# Designing a minibinder against a RelE/ParE family toxin

The target is a type II toxin-antitoxin system RelE/ParE family toxin from Alphaproteobacteria.

Target sequence: MKAVRLRYAPEARRDLASIRAYISGQSGRRRAAIVTERIRDRIRGTRDMPETGVARPEFRPDCRFVVEHPYMIYYVFAHGEMVVLRILHAARDRDSIMRGVQEEALAFEASA

Starting minibinder: SEEEKKLKELVIKLVEKEKKKIKEKEKETGEKISLEDAMDALEDYIIEQGGPALWEFVVSNPKLYAKVEKELWEALQK

Predicted starting complex, target first:
Amino acid sequence: MKAVRLRYAPEARRDLASIRAYISGQSGRRRAAIVTERIRDRIRGTRDMPETGVARPEFRPDCRFVVEHPYMIYYVFAHGEMVVLRILHAARDRDSIMRGVQEEALAFEASA
Amino acid sequence: SEEEKKLKELVIKLVEKEKKKIKEKEKETGEKISLEDAMDALEDYIIEQGGPALWEFVVSNPKLYAKVEKELWEALQK
């Protein structure tokens, strides 16, 4: 069985970096590292069974998300590759979140 | 700018140190480290050495980010 290849879109790396920096300022570096590692573990766990995420075909046919509360992790899975697109706080404006995912997909040339 | 050049030099120095740590860990464990695990480890290392702002500098600079990712990828192939 071939392992699923995991990649992060640049925007997802920036999302995670922003989350980590924000938590560092609010609650200290130790807490930020804990939250960051939880998100990383959720992503790695999803790679083992990428079809288990909640489908969001209204953004893209192969778009899915999983949750590491309070963060939503949006990704696409196709052709043995999982690409994390965005990592967004679930309590944010749903319309703004949905608009951001669509705009990101248009800008992310490698996942088309 | 001169400050931007110094930050890039620091990042490159830290990347070289992380590449060595990755090679040593692969030798010790006999297990191959994936690119995403190497990038996670580099993030942790850069933040420990220079704070979250240094990592934000890396991920917000497309040319630097691509260079860093390529450097780690190439190290993992050896």
């Amino acid at each position: 069985m071939k392992a699923v290849r995991l990649r992060y879109a640049p925007e997802a790396r920036r999302d995670l970096a922003s989350i980590r920096a924000y938590i560092s300022g609010q609650s200290g570096r130790r807490r930020a590292a804990i939250v960051t590692e939880r998100i990383r573990d959720r992503i790695r766990g999803t790679r083992d069974m990428p079809e288990t995420g909640v489908a969001r075909p209204e953004f893209r046919p192969d778009c899915r998300f999983v949750v590491e509360h309070p963060y939503m992790i949006y990704y696409v899975f196709a052709h043995g590759e999982m690409v994390v697109l965005r990592i967004l706080h679930a309590a944010r404006d749903r319309d703004s979140i949905m608009r951001g995912v669509q705009e990101e997909a248009l800008a992310f040339e490698a996942s088309a | 700018s001169e400050e931007e050049k110094k930050l890039k030099e620091l990042v490159i120095k830290l990347v070289e140190k992380e590449k060595k740590k990755i090679k040593e860990k692969e030798k010790e464990t006999g297990e191959k480290i994936s690119l995403e695990d190497a990038m996670d480890a580099l993030e942790d290392y850069i933040i420990e050495q220079g704070g979250p702002a240094l990592w934000e500098f890396v991920v917000s600079n497309p040319k630097l980010y691509a260079k860093v990712e390529k450097e780690l990828w190439e190290a993992l192939q050896k």

All structures here are computed, and every verdict on binding comes from a prediction of the interface, with nothing measured.

## Trial 1: D40G + E48K + E56G

The starting design is the first template, the running best against which changes are compared. Its D40 forms salt bridges with target R13, R40 and R44, while E48 grazes target R29 and E56 rests against A21. What happens with D40G + E48K + E56G?

The modelled interaction gets far weaker, and no reliable bound arrangement emerges. Losing an acid held among arginines is a likely cause, though glycines can also loosen helices.

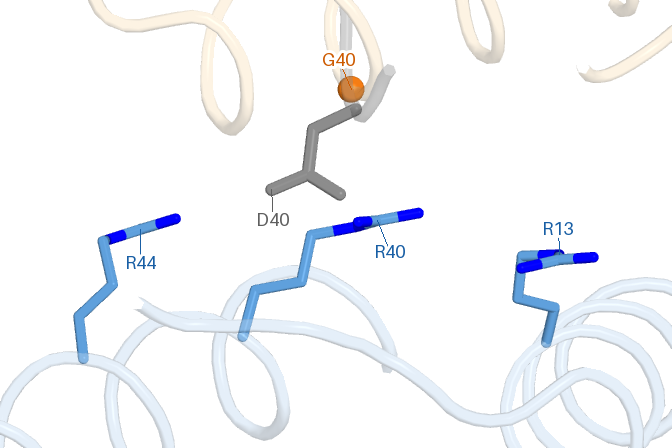
D40G beside target R13, R40 and R44, with the old side chain gray, the new one orange and target residues blue. In every panel, a dashed line is a polar contact in that particular model; the description keeps to bonds found in a majority of the models.

## Trial 2: D40V + E43R + D44E

Next to D40 on the binder's second helix, E43 and D44 both pair with target R20 and R40. Can this stretch accept D40V + E43R + D44E?

The predicted effect is strongly negative, leaving the binder's placement uncertain. D44E keeps its charge, but valine removes an acid and arginine probably brings repulsion to an already positive surface.

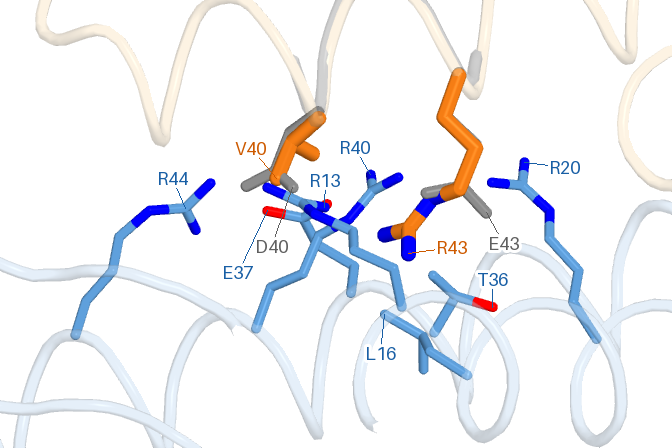
D40V and E43R, overlaid on the template's pose, near target R13, R20, R40 and R44.

## Trial 3: E36N + P52T

Binder E36 lies against target L6 and Y8, and P52 against A21. What follows from E36N + P52T?

The modelled interaction gets stronger, and this becomes the template. Both positions keep their contacts, and N36 adds a hydrogen bond to target R13. That bond may help, as may threonine's more flexible backbone, but the trial cannot separate them.

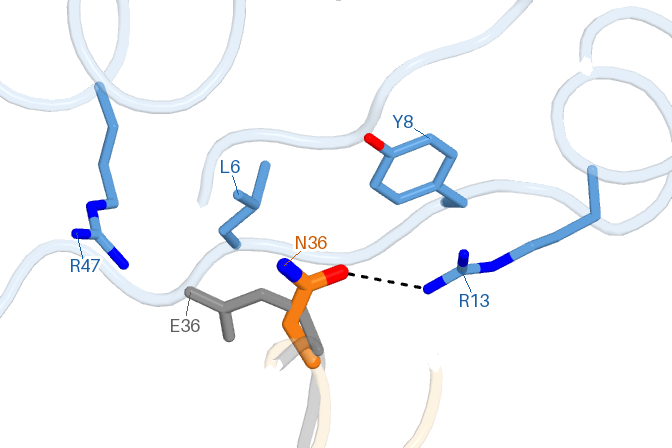
E36N with target L6, Y8, R13 and R47.

## Trial 4: E56D + E69D

In this template, E56 only brushes target A17, S18 and A21, and E69 brushes R7. Does shortening both acids, E56D + E69D, matter?

The pair is expected to reduce affinity greatly. D56 still skims A17 and A21, while D69 has no lasting target contact. Such small differences do not explain the drop; aspartate's poorer fit in helices may contribute.

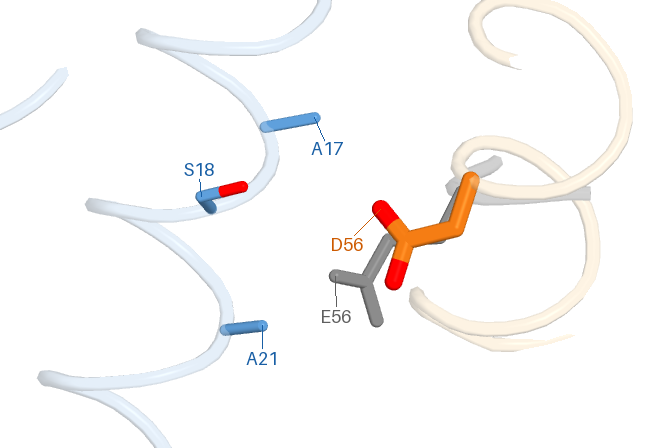
E56D beside target A17, S18 and A21.

## Trial 5: E43V + E48L

Binder E43 bridges target R20 and R40, whereas E48 just reaches R29. How do the hydrophobic replacements E43V + E48L fare?

Predicted binding is much weaker, with no dependable model of the complex. Neither replacement can pair with arginine, and E43 is the likelier loss because it had the salt bridges.

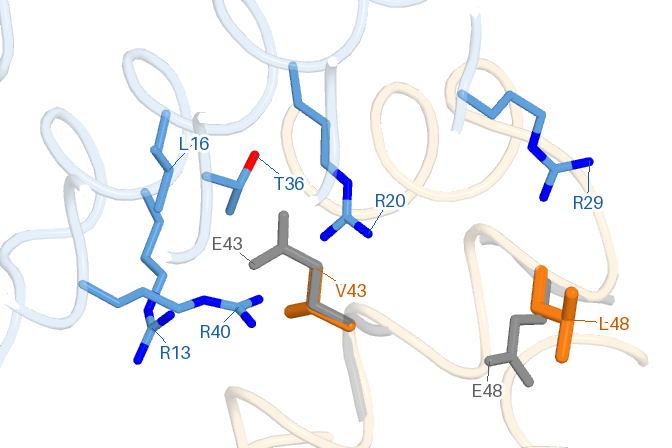
E43V and E48L, overlaid on the template's pose, near target R20, R29 and R40.

## Trial 6: I47K

The side chain of binder I47 leans on target R20, and its backbone hydrogen-bonds to R29. What would I47K do?

This change alone has a large negative predicted effect, and the binder no longer docks convincingly. Isoleucine can lie along the hydrocarbon part of an arginine, whereas lysine probably brings positive charge too close.

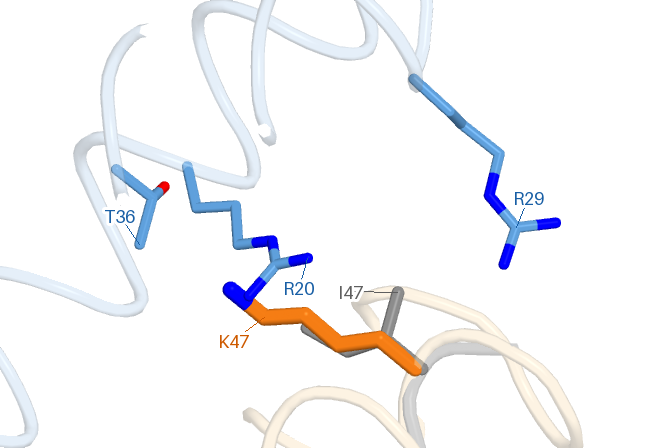
I47K, overlaid on the template's pose, near target R20, R29 and T36.

## Trial 7: E43G + D44T

Binder E43 and D44 share target R20 and R40, although D44 also sits near the like-charged target E37. Where does E43G + D44T lead?

The modelled interaction weakens drastically, and the bound position is unresolved. Any relief from E37 seems to be outweighed by lost salt bridges or a less stable helix.

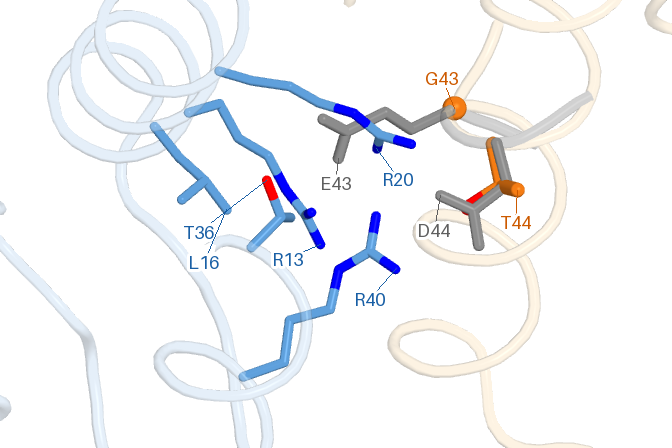
E43G and D44T, overlaid on the template's pose, near target R13, R20 and R40.

## Trial 8: Y65H

On the binder's fourth helix, Y65 rests against target R13. What comes of a smaller ring, Y65H?

The change is expected to enhance affinity and joins the template. H65 keeps the contact with R13 and also meets target P10. The gain belongs to this change alone, perhaps because the compact ring fits better beside both residues.

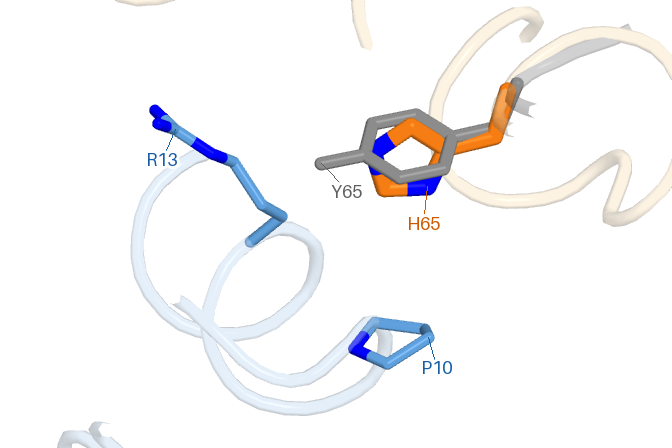
Y65H with target P10 and R13.

## Trial 9: S34E + N36E + I47V

Binder S34, in a loop, has no stable target contact. N36 touches target L6 and Y8 and hydrogen-bonds to R13, while I47 lies against R20. What should we expect from S34E + N36E + I47V?

The predicted effect is positive, and all three changes enter the template. E34 pairs with target R47, and V47 stays against R20. E36 keeps the L6 and Y8 contacts, forms salt bridges with R7 and R13, and hydrogen-bonds to the backbone of Y8. Elsewhere, binder E43 gains a bridge to R13, T52 reaches R20 and E56 settles against A21.

Better charge matching is a plausible reason, though no change is isolated. The starting design also had E36, without these bridges, so a residue's contacts depend on its surroundings.

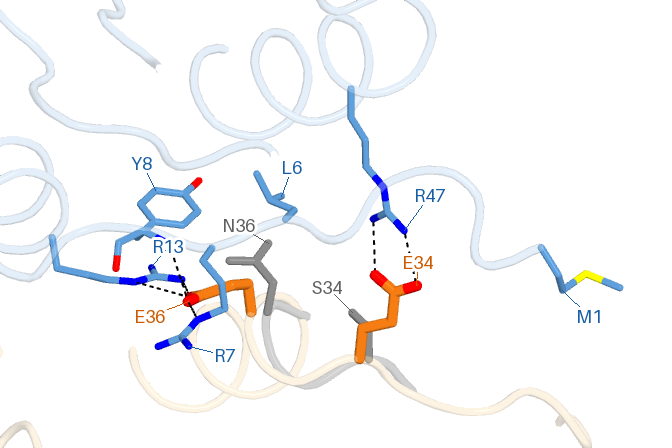
N36E and S34E with target L6, R7, Y8, R13 and R47.

## Trial 10: T52R

On the binder's third helix, T52 nestles against target R20 and A21. Is there a place here for T52R?

The modelled interaction gets weaker. R52 touches A21 but not R20, binder W55 loses target A17, and E56 loses both A17 and A21. A long, positive side chain near R20 may push this helix away.

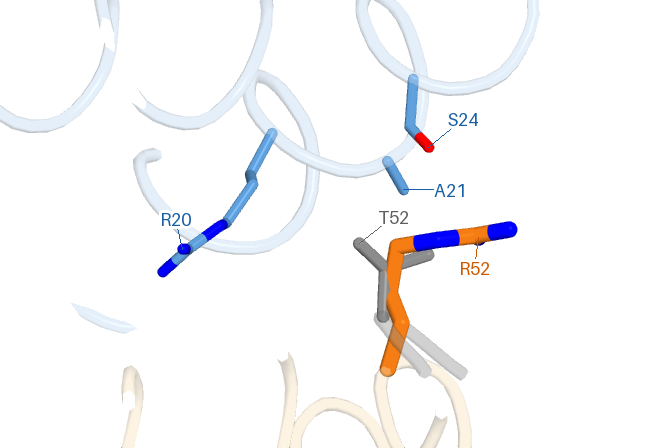
T52R beside target R20, A21 and S24.

## Trial 11: G51D + E56V

Binder G51 sits in a loop at the fringe of target R29, and E56 covers A17 and A21. What does G51D + E56V bring?

The pair is expected to reduce affinity. D51 finds no steady partner, and V56 keeps only A17. Binder D37 also loses its bridge to target R44, and T52 leaves R20. The loop may need glycine's flexibility, or branched valine may suit the helix poorly.

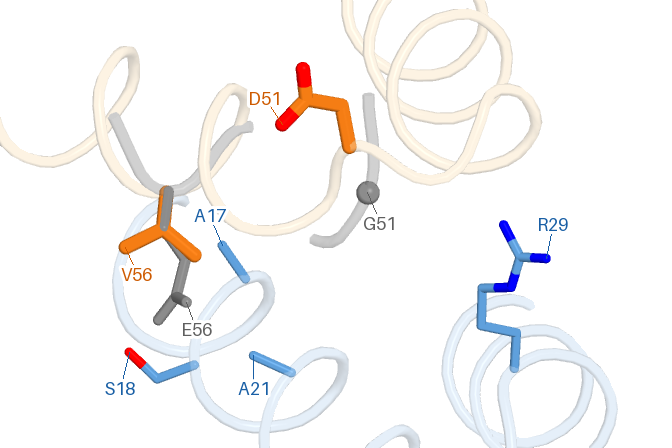
E56V and G51D with target A17, S18, A21 and R29.

## Trial 12: E43I + E69F

Binder E43 now bridges target R13, R20 and R40, and E69 pairs with R7. Can the hydrophobic bulk of E43I + E69F stand in for charge?

The predicted effect is severely negative, and no trustworthy docking remains. Both changes remove salt bridges, which nonpolar contact apparently cannot replace here.

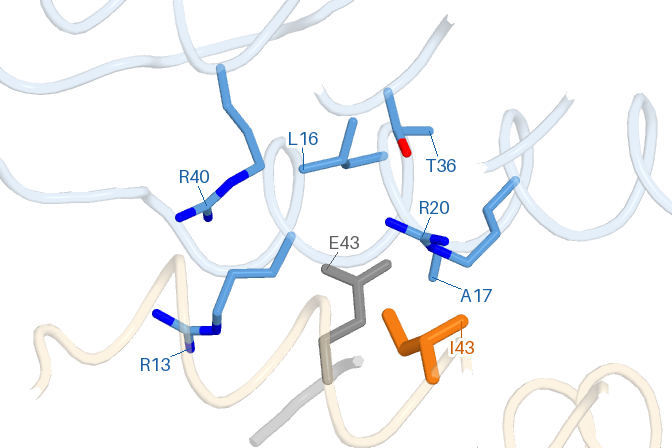
E43I, overlaid on the template's pose, near target R13, R20 and R40.

## Trial 13: D44N + E69P

Binder D44 pairs with target R20 and R40, close to E37, and E69 holds R7. What is the result of D44N + E69P?

The modelled interaction is far weaker, and the binder shifts. N44 keeps hydrogen bonds to R20 and R40, without the charge, while P69 loses steady contact. Binder E36 also loses target R7, T52 loses R20, and D40 gives up its backbone hydrogen bond to R40. Lost charge and a proline within a helix could each be responsible.

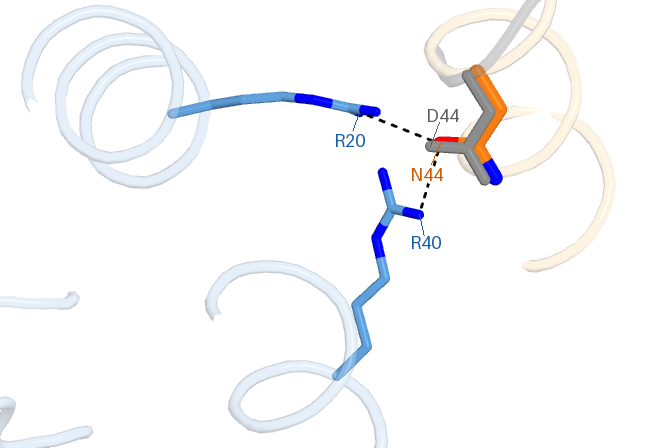
D44N with target R20 and R40.

## Trial 14: E34R + E56S

Binder E34 pairs with target R47, and E56 lies over A17 and A21. How does the interface respond to E34R + E56S?

Predicted affinity stays about the same, and the template is kept. R34 lies against R47 despite their like charges, and S56 only skims A17. Neither the loop's salt bridge nor the contacts of E56 appear essential.

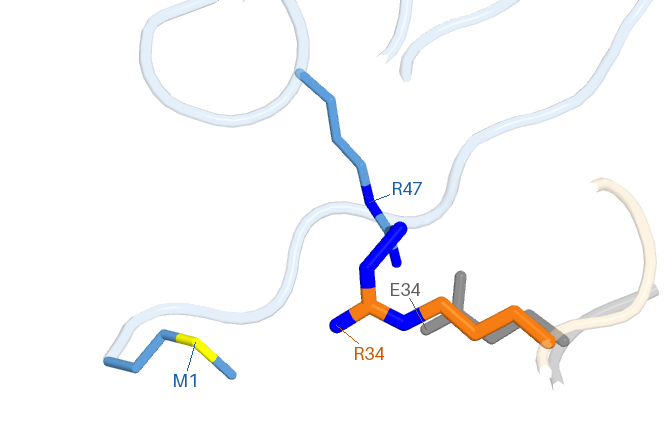
E34R beside target M1 and R47.

## Trial 15: D44E + W55Y + E56D

Binder D44 bridges target R20 and R40, W55 touches A17, and E56 touches A17 and A21. Each change in D44E + W55Y + E56D stays within its chemical family, so how much difference can they make?

Together they are expected to reduce affinity sharply, and the complex cannot be modelled with confidence. Side-chain length and shape may matter as well as charge. D44E and E56D each appeared in an earlier steep decline, but neither is tried alone.

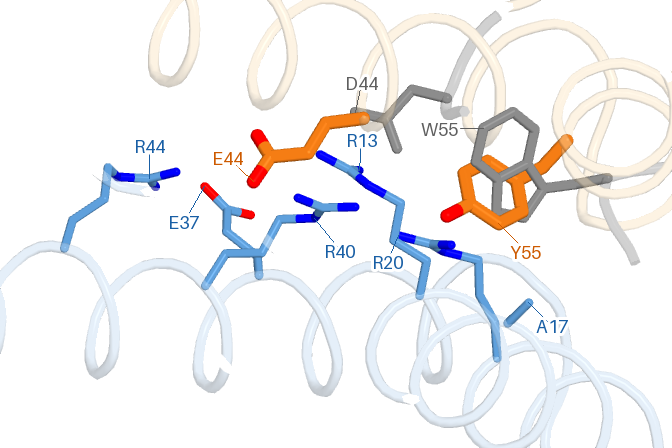
D44E and W55Y, overlaid on the template's pose, near target A17, R20, E37 and R40.

## Trial 16: E56M + W73Y

Binder E56 contacts target A17 and A21, while W73 has no regular partner on the target. What about E56M + W73Y?

The predicted effect is roughly neutral, so the template stands. M56 keeps A17, Y73 likewise makes no steady contact, and binder V59 loses target R13. Position 56 seems not to need a charge.

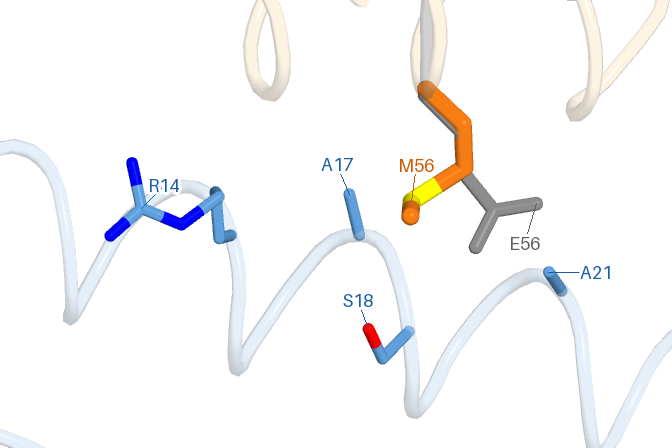
E56M with target R14, A17, S18 and A21.

## Trial 17: T52A

Binder T52 sits against target R20 and A21. What happens when T52A trims it to a methyl group?

The modelled interaction is essentially unchanged, and T52 stays. A52 retains both contacts, while binder E56 gains a hydrogen bond to target S18 and D37 loses its bridge to R44. Threonine's hydroxyl therefore looks dispensable.

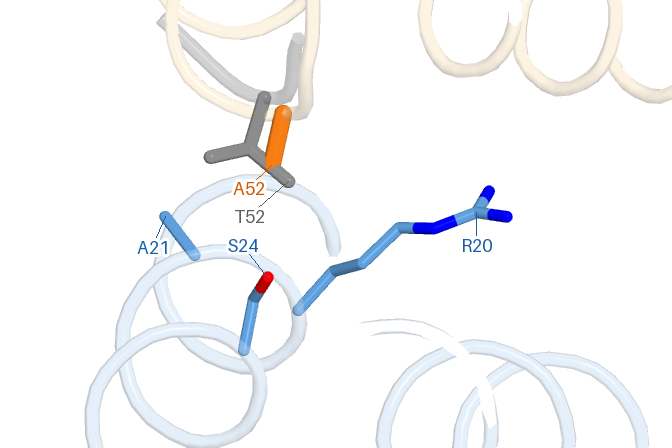
T52A beside target R20, A21 and S24.

## The final design and the target's preferences

The best design is the template from trial 9, with far stronger predicted binding than the start and a confidently modelled interface. It carries S34E + I47V + P52T + Y65H, with position 36 back at glutamate.

Final sequence: SEEEKKLKELVIKLVEKEKKKIKEKEKETGEKIELEDAMDALEDYIVEQGGTALWEFVVSNPKLHAKVEKELWEALQK

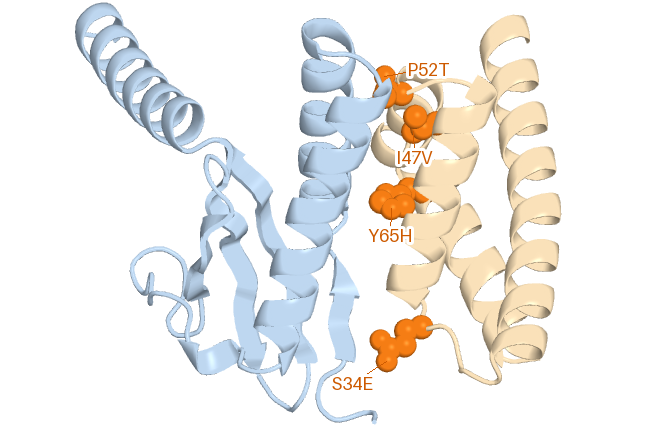
The final complex, with the target pale blue, the binder pale orange and side chains that differ from the start as orange spheres.

The predictions favor an acidic second helix facing the target's arginines. Binder D40, E43 and D44 form its centre, engaging target R13, R20, R40 and R44. Every trial that alters them fares far worse, although always with several changes at once. Binder E36 and E69 extend the network to target R7, while the bridges from E34 and D37 look less critical.

Around this centre, the models prefer valine or isoleucine at binder position 47, threonine or alanine at 52, and histidine over tyrosine at 65. Binder W55 and V59 add nonpolar contact with target A17, R13 and R14. Position 56 appears to tolerate serine or methionine as well as glutamate.

The predictions argue against lysine at 47, arginine at 52, and neutral or positive replacements for the central acids. They also counsel caution with glycine or proline inside helices, and with swapping aspartate and glutamate as though they were equivalent.